Client: The target is D-3-phosphoglycerate dehydrogenase from Pseudomonadota, possibly one domain of it.
Target sequence: MNFPEVSLPLHGGRRLMHIHENRPGVLTALNQIFADQGVNIAAQYLQTSARMGYVVIDIEADSDVAEKALLAMKAIPGTIRARLLY
Starting binder sequence: SRRRITARFRGRRYTLEQLSRTRFRVYVDGRLRAYMELAEDDDGLLAILQRYSGAFADVLTFFDPVFDNMPSASSVDDFVRLIIERFRRLAARQ

In silico complex, binder last:
């Protein structure tokens, strides 16, 4: 499996993922999206290699808020892939 | 004995307390805010940050320079050493 297997306590939130080039500032831009929307982040999973980074983010938000965040995540320079997982 | 490192960032004091080889507590201004666990899976090295209380965005923003542009690490033990070293560099900027 190309994505890391992640085990988290279940709650009624949404899970997003972001794959990006391993470059400065990507994590800051990611985290700022949720801060700007006032969204509570419950957990973050970070996997990195020499070539790229992979982040899973659990948020306390409904689907409309999560979709808006997804669009903003896709706009970050260095983004390879972003998805709303549930 | 447990290892504790404290760094200042944007007017707040962040403390990383090592509970075990790969598990940590994160305090902000003396209050427990988050847990961190470092692991390895088939796809590489994994850092798990989980909110315990309060605003999580501040904790994540503080950890940005710790995890940003990570060099290759060959094992979870190397990953732990890198994270602690980067945290210490932030602490030394005081």
């Amino acid at each position: 499996m190309n994505f890391p297997e992640v085990s988290l306590p279940l709650h009624g939130g949404r899970r997003l993922m972001h794959i990006h080039e391993n470059r400065p500032g990507v994590l800051t831009a990611l985290n700022q999206i949720f801060a700007d929307q006032g969204v509570n982040i419950a957990a973050q999973y970070l996997q990195t290699s020499a070539r790229m980074g992979y982040v899973v983010i659990d948020i306390e938000a409904d689907s409309d808020v999560a979709e808006k965040a997804l669009l903003a995540m896709k706009a970050i320079p260095g983004t390879i892939r972003a998805r709303l997982l549930y | 004995s447990r290892r504790r490192i404290t760094a200042r960032f944007r007017g707040r004091r962040y403390t990383l307390e090592q509970l075990s080889r790969t598990r940590f507590r994160v305090y902000v201004d003396g209050r427990l805010r988050a847990y961190m666990e470092l692991a390895e899976d088939d796809d590489g090295l994994l850092a798990i940050l989980q909110r315990y209380s309060g605003a999580f965005a501040d904790v994540l923003t503080f950890f940005d320079p710790v995890f940003d542009n990570m060099p290759s690490a060959s094992s979870v033990d190397d990953f732990v050493r890198l994270i602690i070293e980067r945290f210490r560099r932030l602490a030394a900027r005081q």
All structures and binding effects discussed here are computed, not measured. The starting binder is the reference. The first candidate carries Asp43Trp, in a loop, and Ala47Arg, on the binder's fifth strand. What do the old residues touch, and how does it fare?

Consultant: The reference has no reliable predicted pose, so no contacts can be assigned to either old residue. The candidate ranks worse, and the reference stays. Its own pose is equally uncertain, so the contacts offer no explanation for the predicted loss.

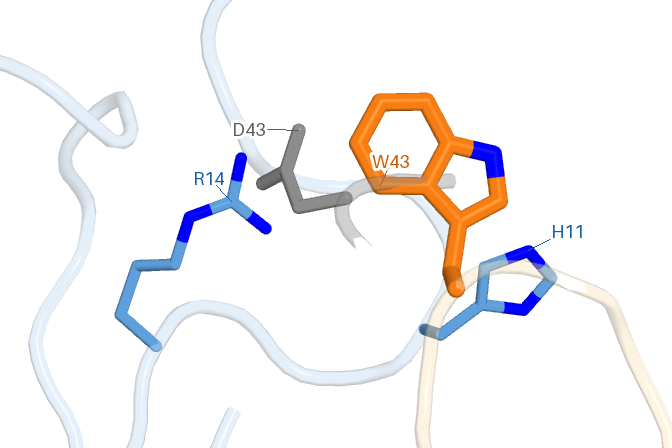
Asp43Trp near target residues His11 and Arg14, with the old side chain gray, the new one orange and the target blue, and the old binder laid onto the new pose. Dashes in these pictures mark polar contacts in a single prediction; a bond that most other predictions lack is treated as absent in the text.

Client: Next, Leu46Thr and Ile48Ala, both on strand 5. The old contacts are again unknown. What happens?

Consultant: Predicted affinity rises, and this candidate becomes the reference. A trustworthy pose now appears: the binder's Thr46 rests against the target's Gln47, and its Ala48 against the target's Tyr45. Trading two bulky greasy residues for smaller ones possibly lets the strand sit closer, though the pair is not separated.

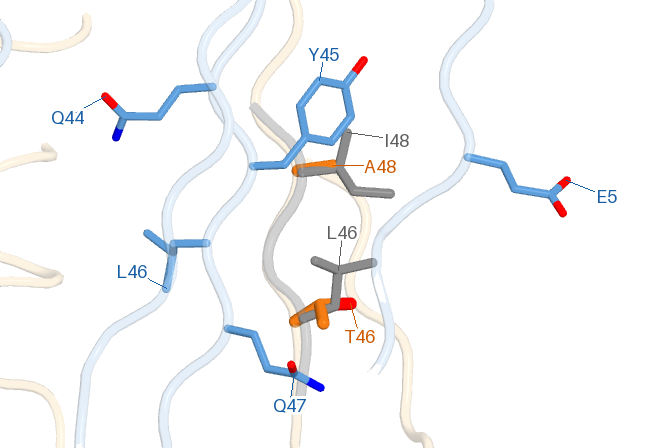
Leu46Thr and Ile48Ala beside target residues Glu5, Gln44, Tyr45, Leu46 and Gln47.

Client: On that reference, the binder's Gly44 lightly touches the target's Gln47 and Thr48, while Asn69, on the first helix, packs against the target's Arg23. The candidate has Gly44Gln and Asn69Trp. How does it rank?

Consultant: Far worse, so the reference is unchanged. The confident pose is lost, leaving no new contacts to read. Both substitutions add much larger side chains, which may crowd the interface, but either could be responsible.

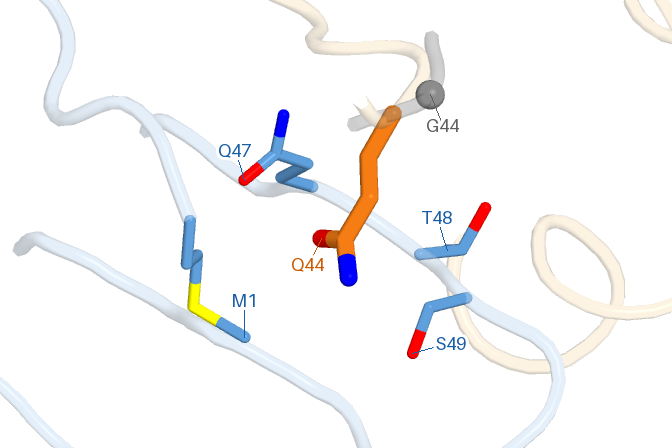
Gly44Gln near target residues Met1, Gln47, Thr48 and Ser49, with the variant laid onto the earlier design's pose.

Client: Now two helix 1 residues: Phe67, which packs on the target's Leu46, and Pro71, which grazes the target's Thr48. The substitutions are Phe67Ile and Pro71Ala.

Consultant: The combination is computed to be unfavorable, and the reference stays. No dependable pose remains. Ile and Ala are both smaller than the residues they replace, so lost greasy contact is a plausible cause, with the two effects unseparated.

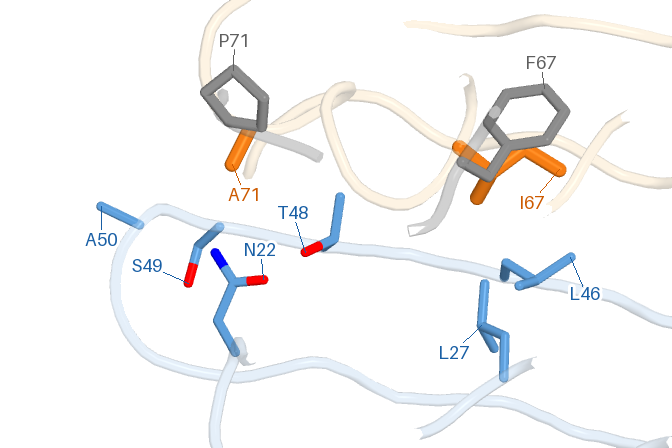
Phe67Ile and Pro71Ala with target residues Asn22, Leu27, Leu46, Thr48, Ser49 and Ala50.

Client: What about Ala48Met with Phe56Thr? In the reference, Ala48 lies against the target's Tyr45, and Phe56, at the start of helix 1, covers the target's Ile41 and Ala43.

Consultant: This one ranks worse, and the reference holds. Its pose is no longer reliable. Thr is smaller and more polar than Phe, which probably suits the greasy Ile41 and Ala43 poorly, but the larger Met48 may contribute too.

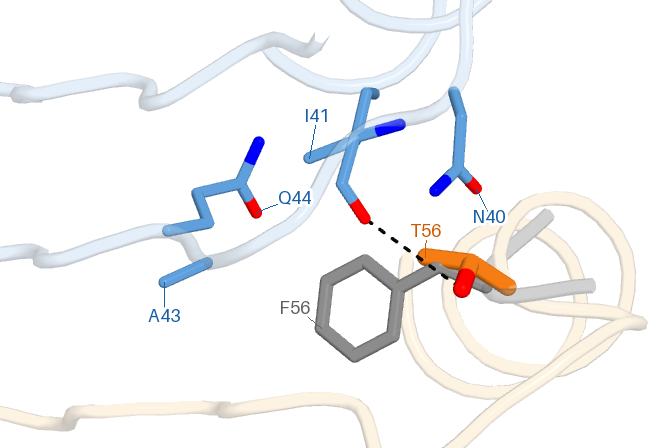
Phe56Thr facing target residues Asn40, Ile41, Ala43 and Gln44.

Client: The next candidate combines Asp64Ala and Pro71Gly on helix 1. Asp64 packs on the target's Leu27 and hydrogen-bonds to its Asn31 and Gln44; Pro71 only brushes the target's Thr48.

Consultant: Predicted affinity is essentially unchanged, so the reference is kept. Ala64 touches the target's Leu27 and Thr28 but forms neither hydrogen bond. Gly71 makes only light contacts around the target's Asn22 and Thr48. Elsewhere, the binder's Gln50 gains a hydrogen bond to the target's Tyr45, which may help offset what Asp64 gave up.

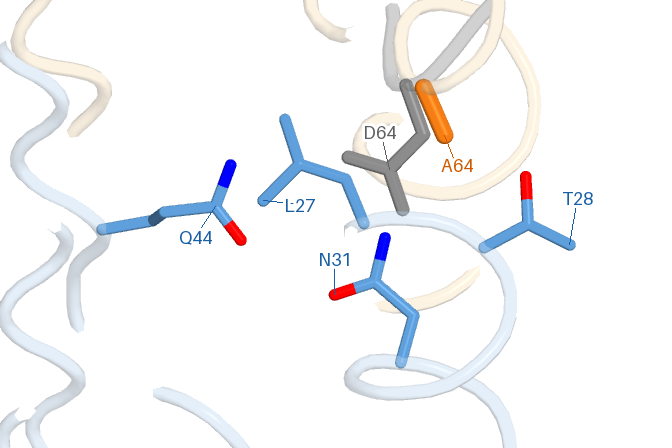
Asp64Ala among target residues Leu27, Thr28, Asn31 and Gln44.

Client: Consider Ala48Ile, which restores the starting residue there, together with Asn69Phe. Ala48 packs on the target's Tyr45, and Asn69 on its Arg23.

Consultant: A predicted loss; the reference stays. Ile48 still meets the target's Tyr45, while Phe69 finds no lasting partner. The binder's Asp41 also loses its hydrogen bond to the target's Gln47, although Phe67, Met70 and Pro71 pick up contacts. The polar Asn69 may simply suit charged Arg23 better than Phe does, but the contact changes do not settle the matter.

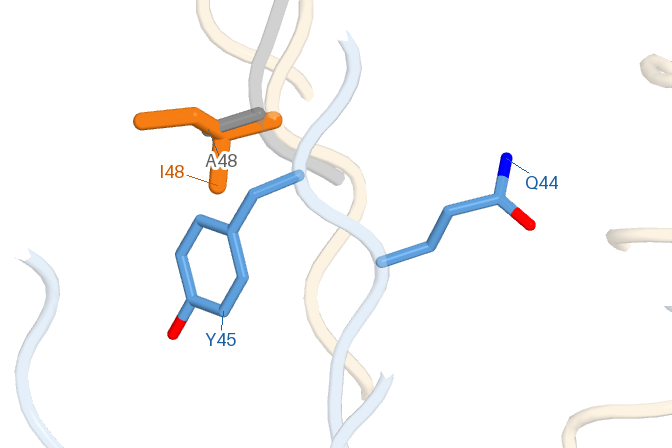
Ala48Ile beside target residues Gln44 and Tyr45.

Client: Then Leu49Ser and Asn69Ser. Leu49 pairs with the target's Gln44 through a backbone-to-backbone hydrogen bond, and Asn69 packs on the target's Arg23.

Consultant: The ranking barely moves, and the reference remains. Ser49 keeps the backbone bond, as might be expected of a contact that does not use the side chain. Ser69 loses Arg23. Other contacts shift in both directions, including new ones from the binder's Phe67 to the target's Leu27 and from Met70 to its Leu46.

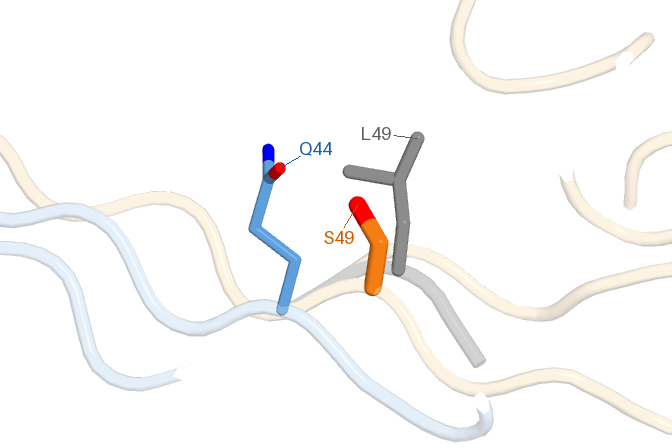
Leu49Ser at target residue Gln44.

Client: A triple candidate follows: Leu45Ser on strand 5, Tyr52Leu in a loop and Thr61Leu on helix 1. Leu45 shares a backbone-to-backbone hydrogen bond with the target's Thr48; the other two have no steady target contact.

Consultant: It is computed to be unfavorable, so the reference stands. The pose becomes unreliable. Replacing greasy Leu45 with small, polar Ser could weaken the strand's setting, but three substitutions came together and none can be singled out.

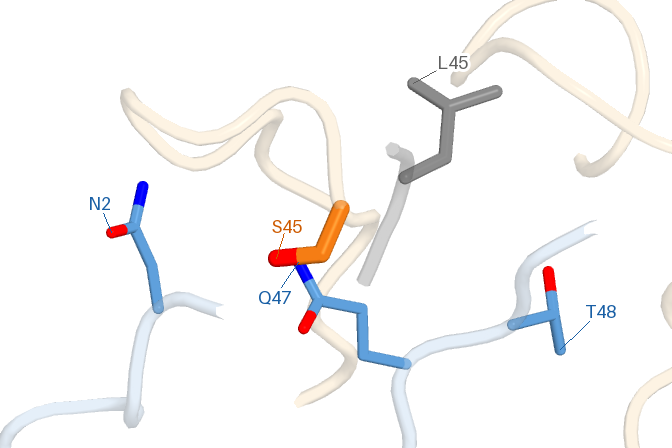
Leu45Ser near target residues Asn2, Gln47 and Thr48, with the variant laid onto the earlier design's pose.

Client: Next, Ala55Pro and Phe56Leu, where the loop leads into helix 1. Ala55 has no steady target contact; Phe56 packs on the target's Ile41 and Ala43.

Consultant: This candidate ranks better and becomes the new reference. Leu56 covers the same Ile41 and Ala43, so a smaller side chain that is still greasy appears to suit them. Pro55 makes no steady contact. The binder's Leu60 now packs on the target's Gln44, Phe67 on its Leu27 and Met70 on its Leu46, while Asn69 leaves Arg23. The gain belongs to the pair.

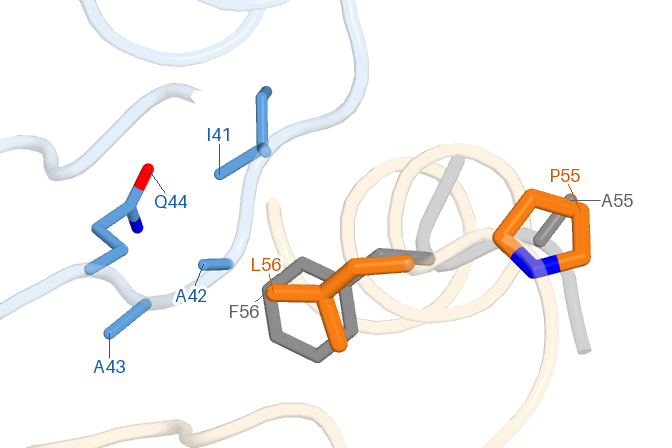
Ala55Pro and Phe56Leu with target residues Ile41, Ala42, Ala43 and Gln44.

Client: From there, Leu49Tyr and Leu60Asn. Leu49 still has its backbone bond with the target's Gln44, and Leu60 packs on the target's Asn31, Ile41 and Gln44.

Consultant: Predicted affinity falls, and the reference is retained. Tyr49 preserves the backbone bond. Asn60 forms a hydrogen bond to the target's Asn31 but gives up the broader packing, probably because it is less greasy than Leu. The binder's Phe67, Met70 and Pro71 also lose contacts.

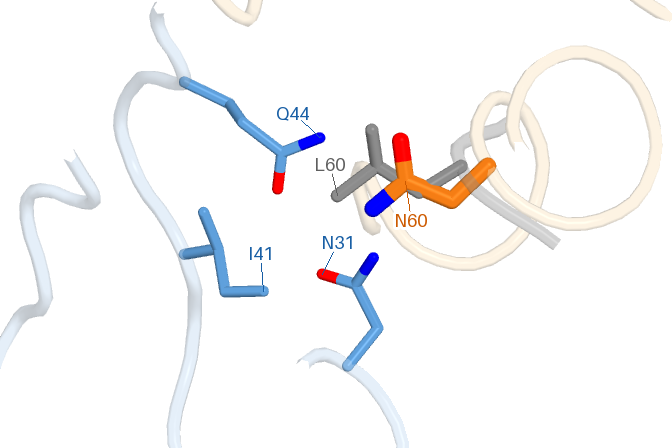
Leu60Asn beside target residues Asn31, Ile41 and Gln44.

Client: Two neighbors on strand 5 now: Leu45Arg and Thr46Leu. Leu45 has the backbone bond with the target's Thr48, and Thr46 lightly touches the target's Leu46 and Gln47.

Consultant: Far worse, and the reference stays. The whole pose shifts. Arg45 packs on the target's Gln47, but the backbone bonds from the binder's Leu49 to the target's Gln44 and from Arg51 to its Ala42 disappear. A long, charged residue in place of Leu45 may disturb the strand pairing, though Leu46 is an equally open suspect.

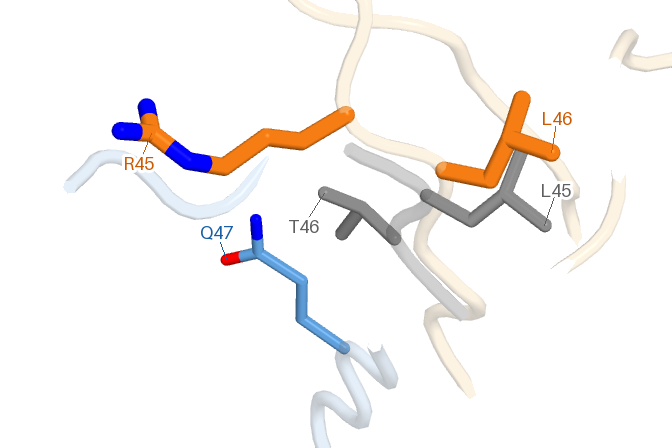
Leu45Arg and Thr46Leu near target residue Gln47, with the old binder laid onto the new pose.

Client: Another triple: Met36Leu on strand 4, plus Ala57Asn and Asp64Ser on helix 1. Met36 and Ala57 have no steady target contact. Asp64 packs on the target's Leu27 and hydrogen-bonds to its Asn31.

Consultant: A large predicted gain, and the new reference. Asn57's side chain hydrogen-bonds to the backbone of the target's Val39 and Ile41, which Ala could not do, so it likely contributes. Ser64 keeps the bond to Asn31 and packs on the target's Thr28. Leu36 still touches nothing steadily. Nearby, Pro55 now packs on the target's Asn40, and Leu56 gains a backbone bond with its Ile41. The shares of the three substitutions remain unknown.

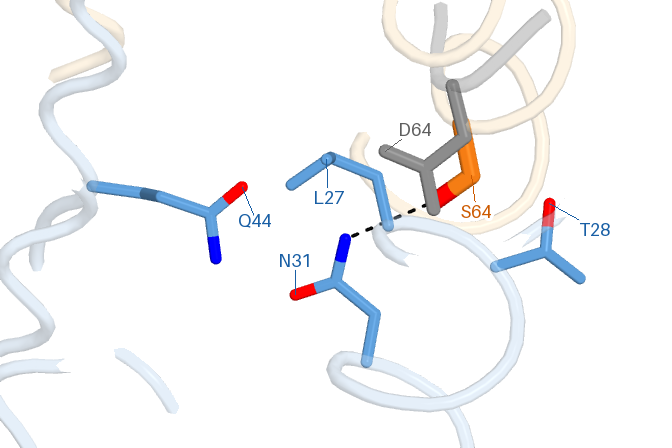
Asp64Ser among target residues Leu27, Thr28, Asn31 and Gln44.

Client: With that reference, try Leu45Phe and Gln50Asn on strand 5. Leu45 keeps its backbone bond with the target's Thr48; Gln50 lightly touches the target's Val6, Ala42 and Ala43.

Consultant: The pair ranks far worse, leaving the reference in place. Phe45 retains the backbone bond, and the shorter Asn50 loses only its light touch on Val6. Other contacts come and go, but nothing in them accounts for so large a fall.

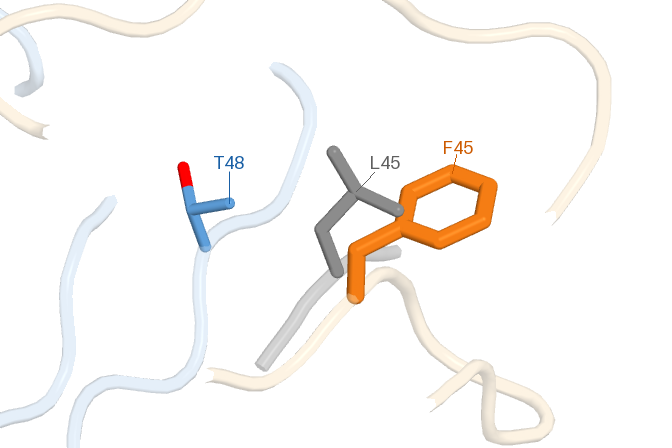
Leu45Phe at target residue Thr48.

Client: And Arg51His with Leu60Ile? Arg51 has a backbone bond with the target's Ala42, packs on that residue and forms a salt bridge with the target's Glu60. The binder's Leu60 packs on the target's Asn31, Ile41 and Gln44.

Consultant: Again a large predicted loss, and no change of reference. His51 keeps its Ala42 contacts but not the salt bridge, perhaps because His is shorter and less reliably charged than Arg. Ile60 holds all three of Leu60's contacts, yet its effect cannot be isolated.

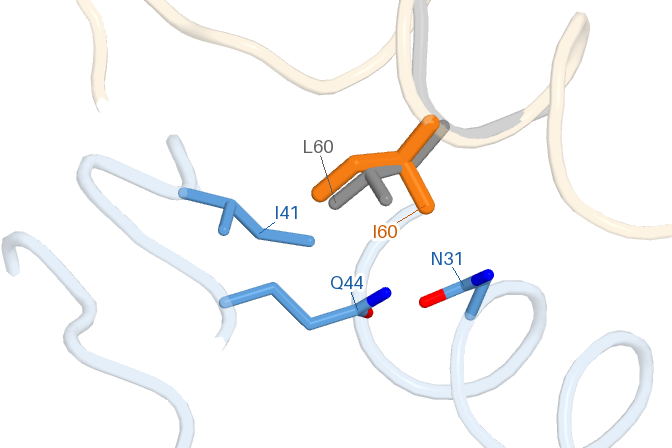
Leu60Ile with target residues Asn31, Ile41 and Gln44.

Client: One more triple: Leu45His, Leu56Tyr and Leu60Asn. Leu45 has its backbone bond with the target's Thr48. Leu56 has one with the target's Ile41 and packs on Ile41, Ala42 and Ala43. Leu60 packs on the target's Asn31, Ile41 and Gln44.

Consultant: It is computed to be strongly unfavorable, so the reference stays. His45 keeps its backbone bond, but Tyr56 only grazes the target's Asn40, and Asn60 barely meets Asn31 and Ile41. More polar side chains probably fit this greasy patch less well, with the blame shared among three substitutions.

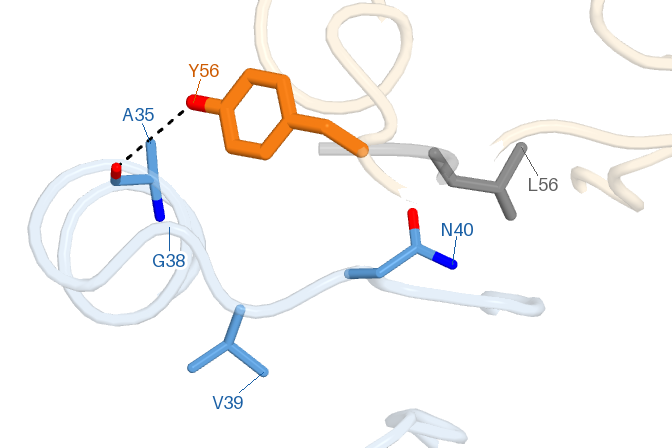
Leu56Tyr near target residues Ala35, Gly38, Val39 and Asn40, with the old binder laid onto the new pose.

Client: Which design is the overall best, then?

Consultant: The one with Met36Leu, Ala57Asn and Asp64Ser, built on the earlier gains at positions 46, 48, 55 and 56. It ranks far better than the starting binder, with a confident predicted interface.
Final binder sequence: SRRRITARFRGRRYTLEQLSRTRFRVYVDGRLRAYLELAEDDDGLTAALQRYSGPLNDVLTFFSPVFDNMPSASSVDDFVRLIIERFRRLAARQ

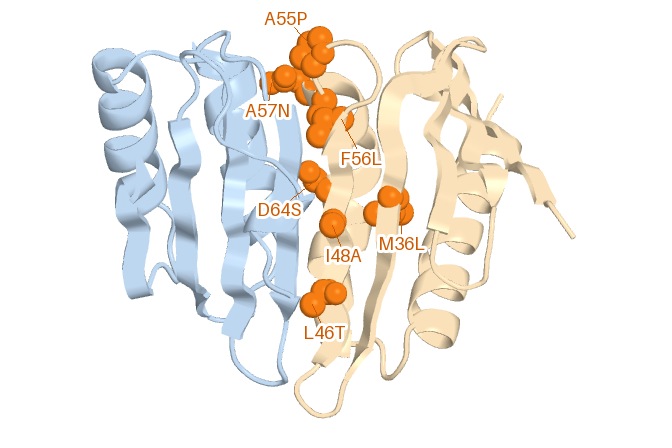
The whole final complex, with the target pale blue, the binder pale orange and the side chains that differ from the start shown as orange spheres.

Client: What does this target want from a binder?

Consultant: The predictions favor a strand that pairs with the target's Ala42 to Thr48, beside a helix that covers Ile41 and the surface around Leu27 and Asn31.

On the strand, they favor keeping Leu45: Ser, Arg, Phe and His all appear in losing candidates, always with other substitutions. Small residues at 46 and 48 accompany the first gain, and bulkier ones there accompany losses. Position 49 tolerates Ser in a neutral pair, since its contact runs through the backbone. Arg51 is worth keeping for its salt bridge to the target's Glu60, though its value is not isolated.

On the helix, position 56 wants a greasy side chain, with Leu in the best design and Thr and Tyr in losing ones. Leu60 looks preferable to Asn, and Ile is unproven. Asn57 offers hydrogen bonds to the target's backbone, and Ser64 one to its Asn31. Phe67 supplies greasy contact with the target's Leu27 and Leu46. Asn69 matters less, since its Arg23 contact is absent from the best design.

The things to avoid are bulk at Gly44 and polar replacements at 56 and 60. These remain leanings, because every candidate changed more than one residue.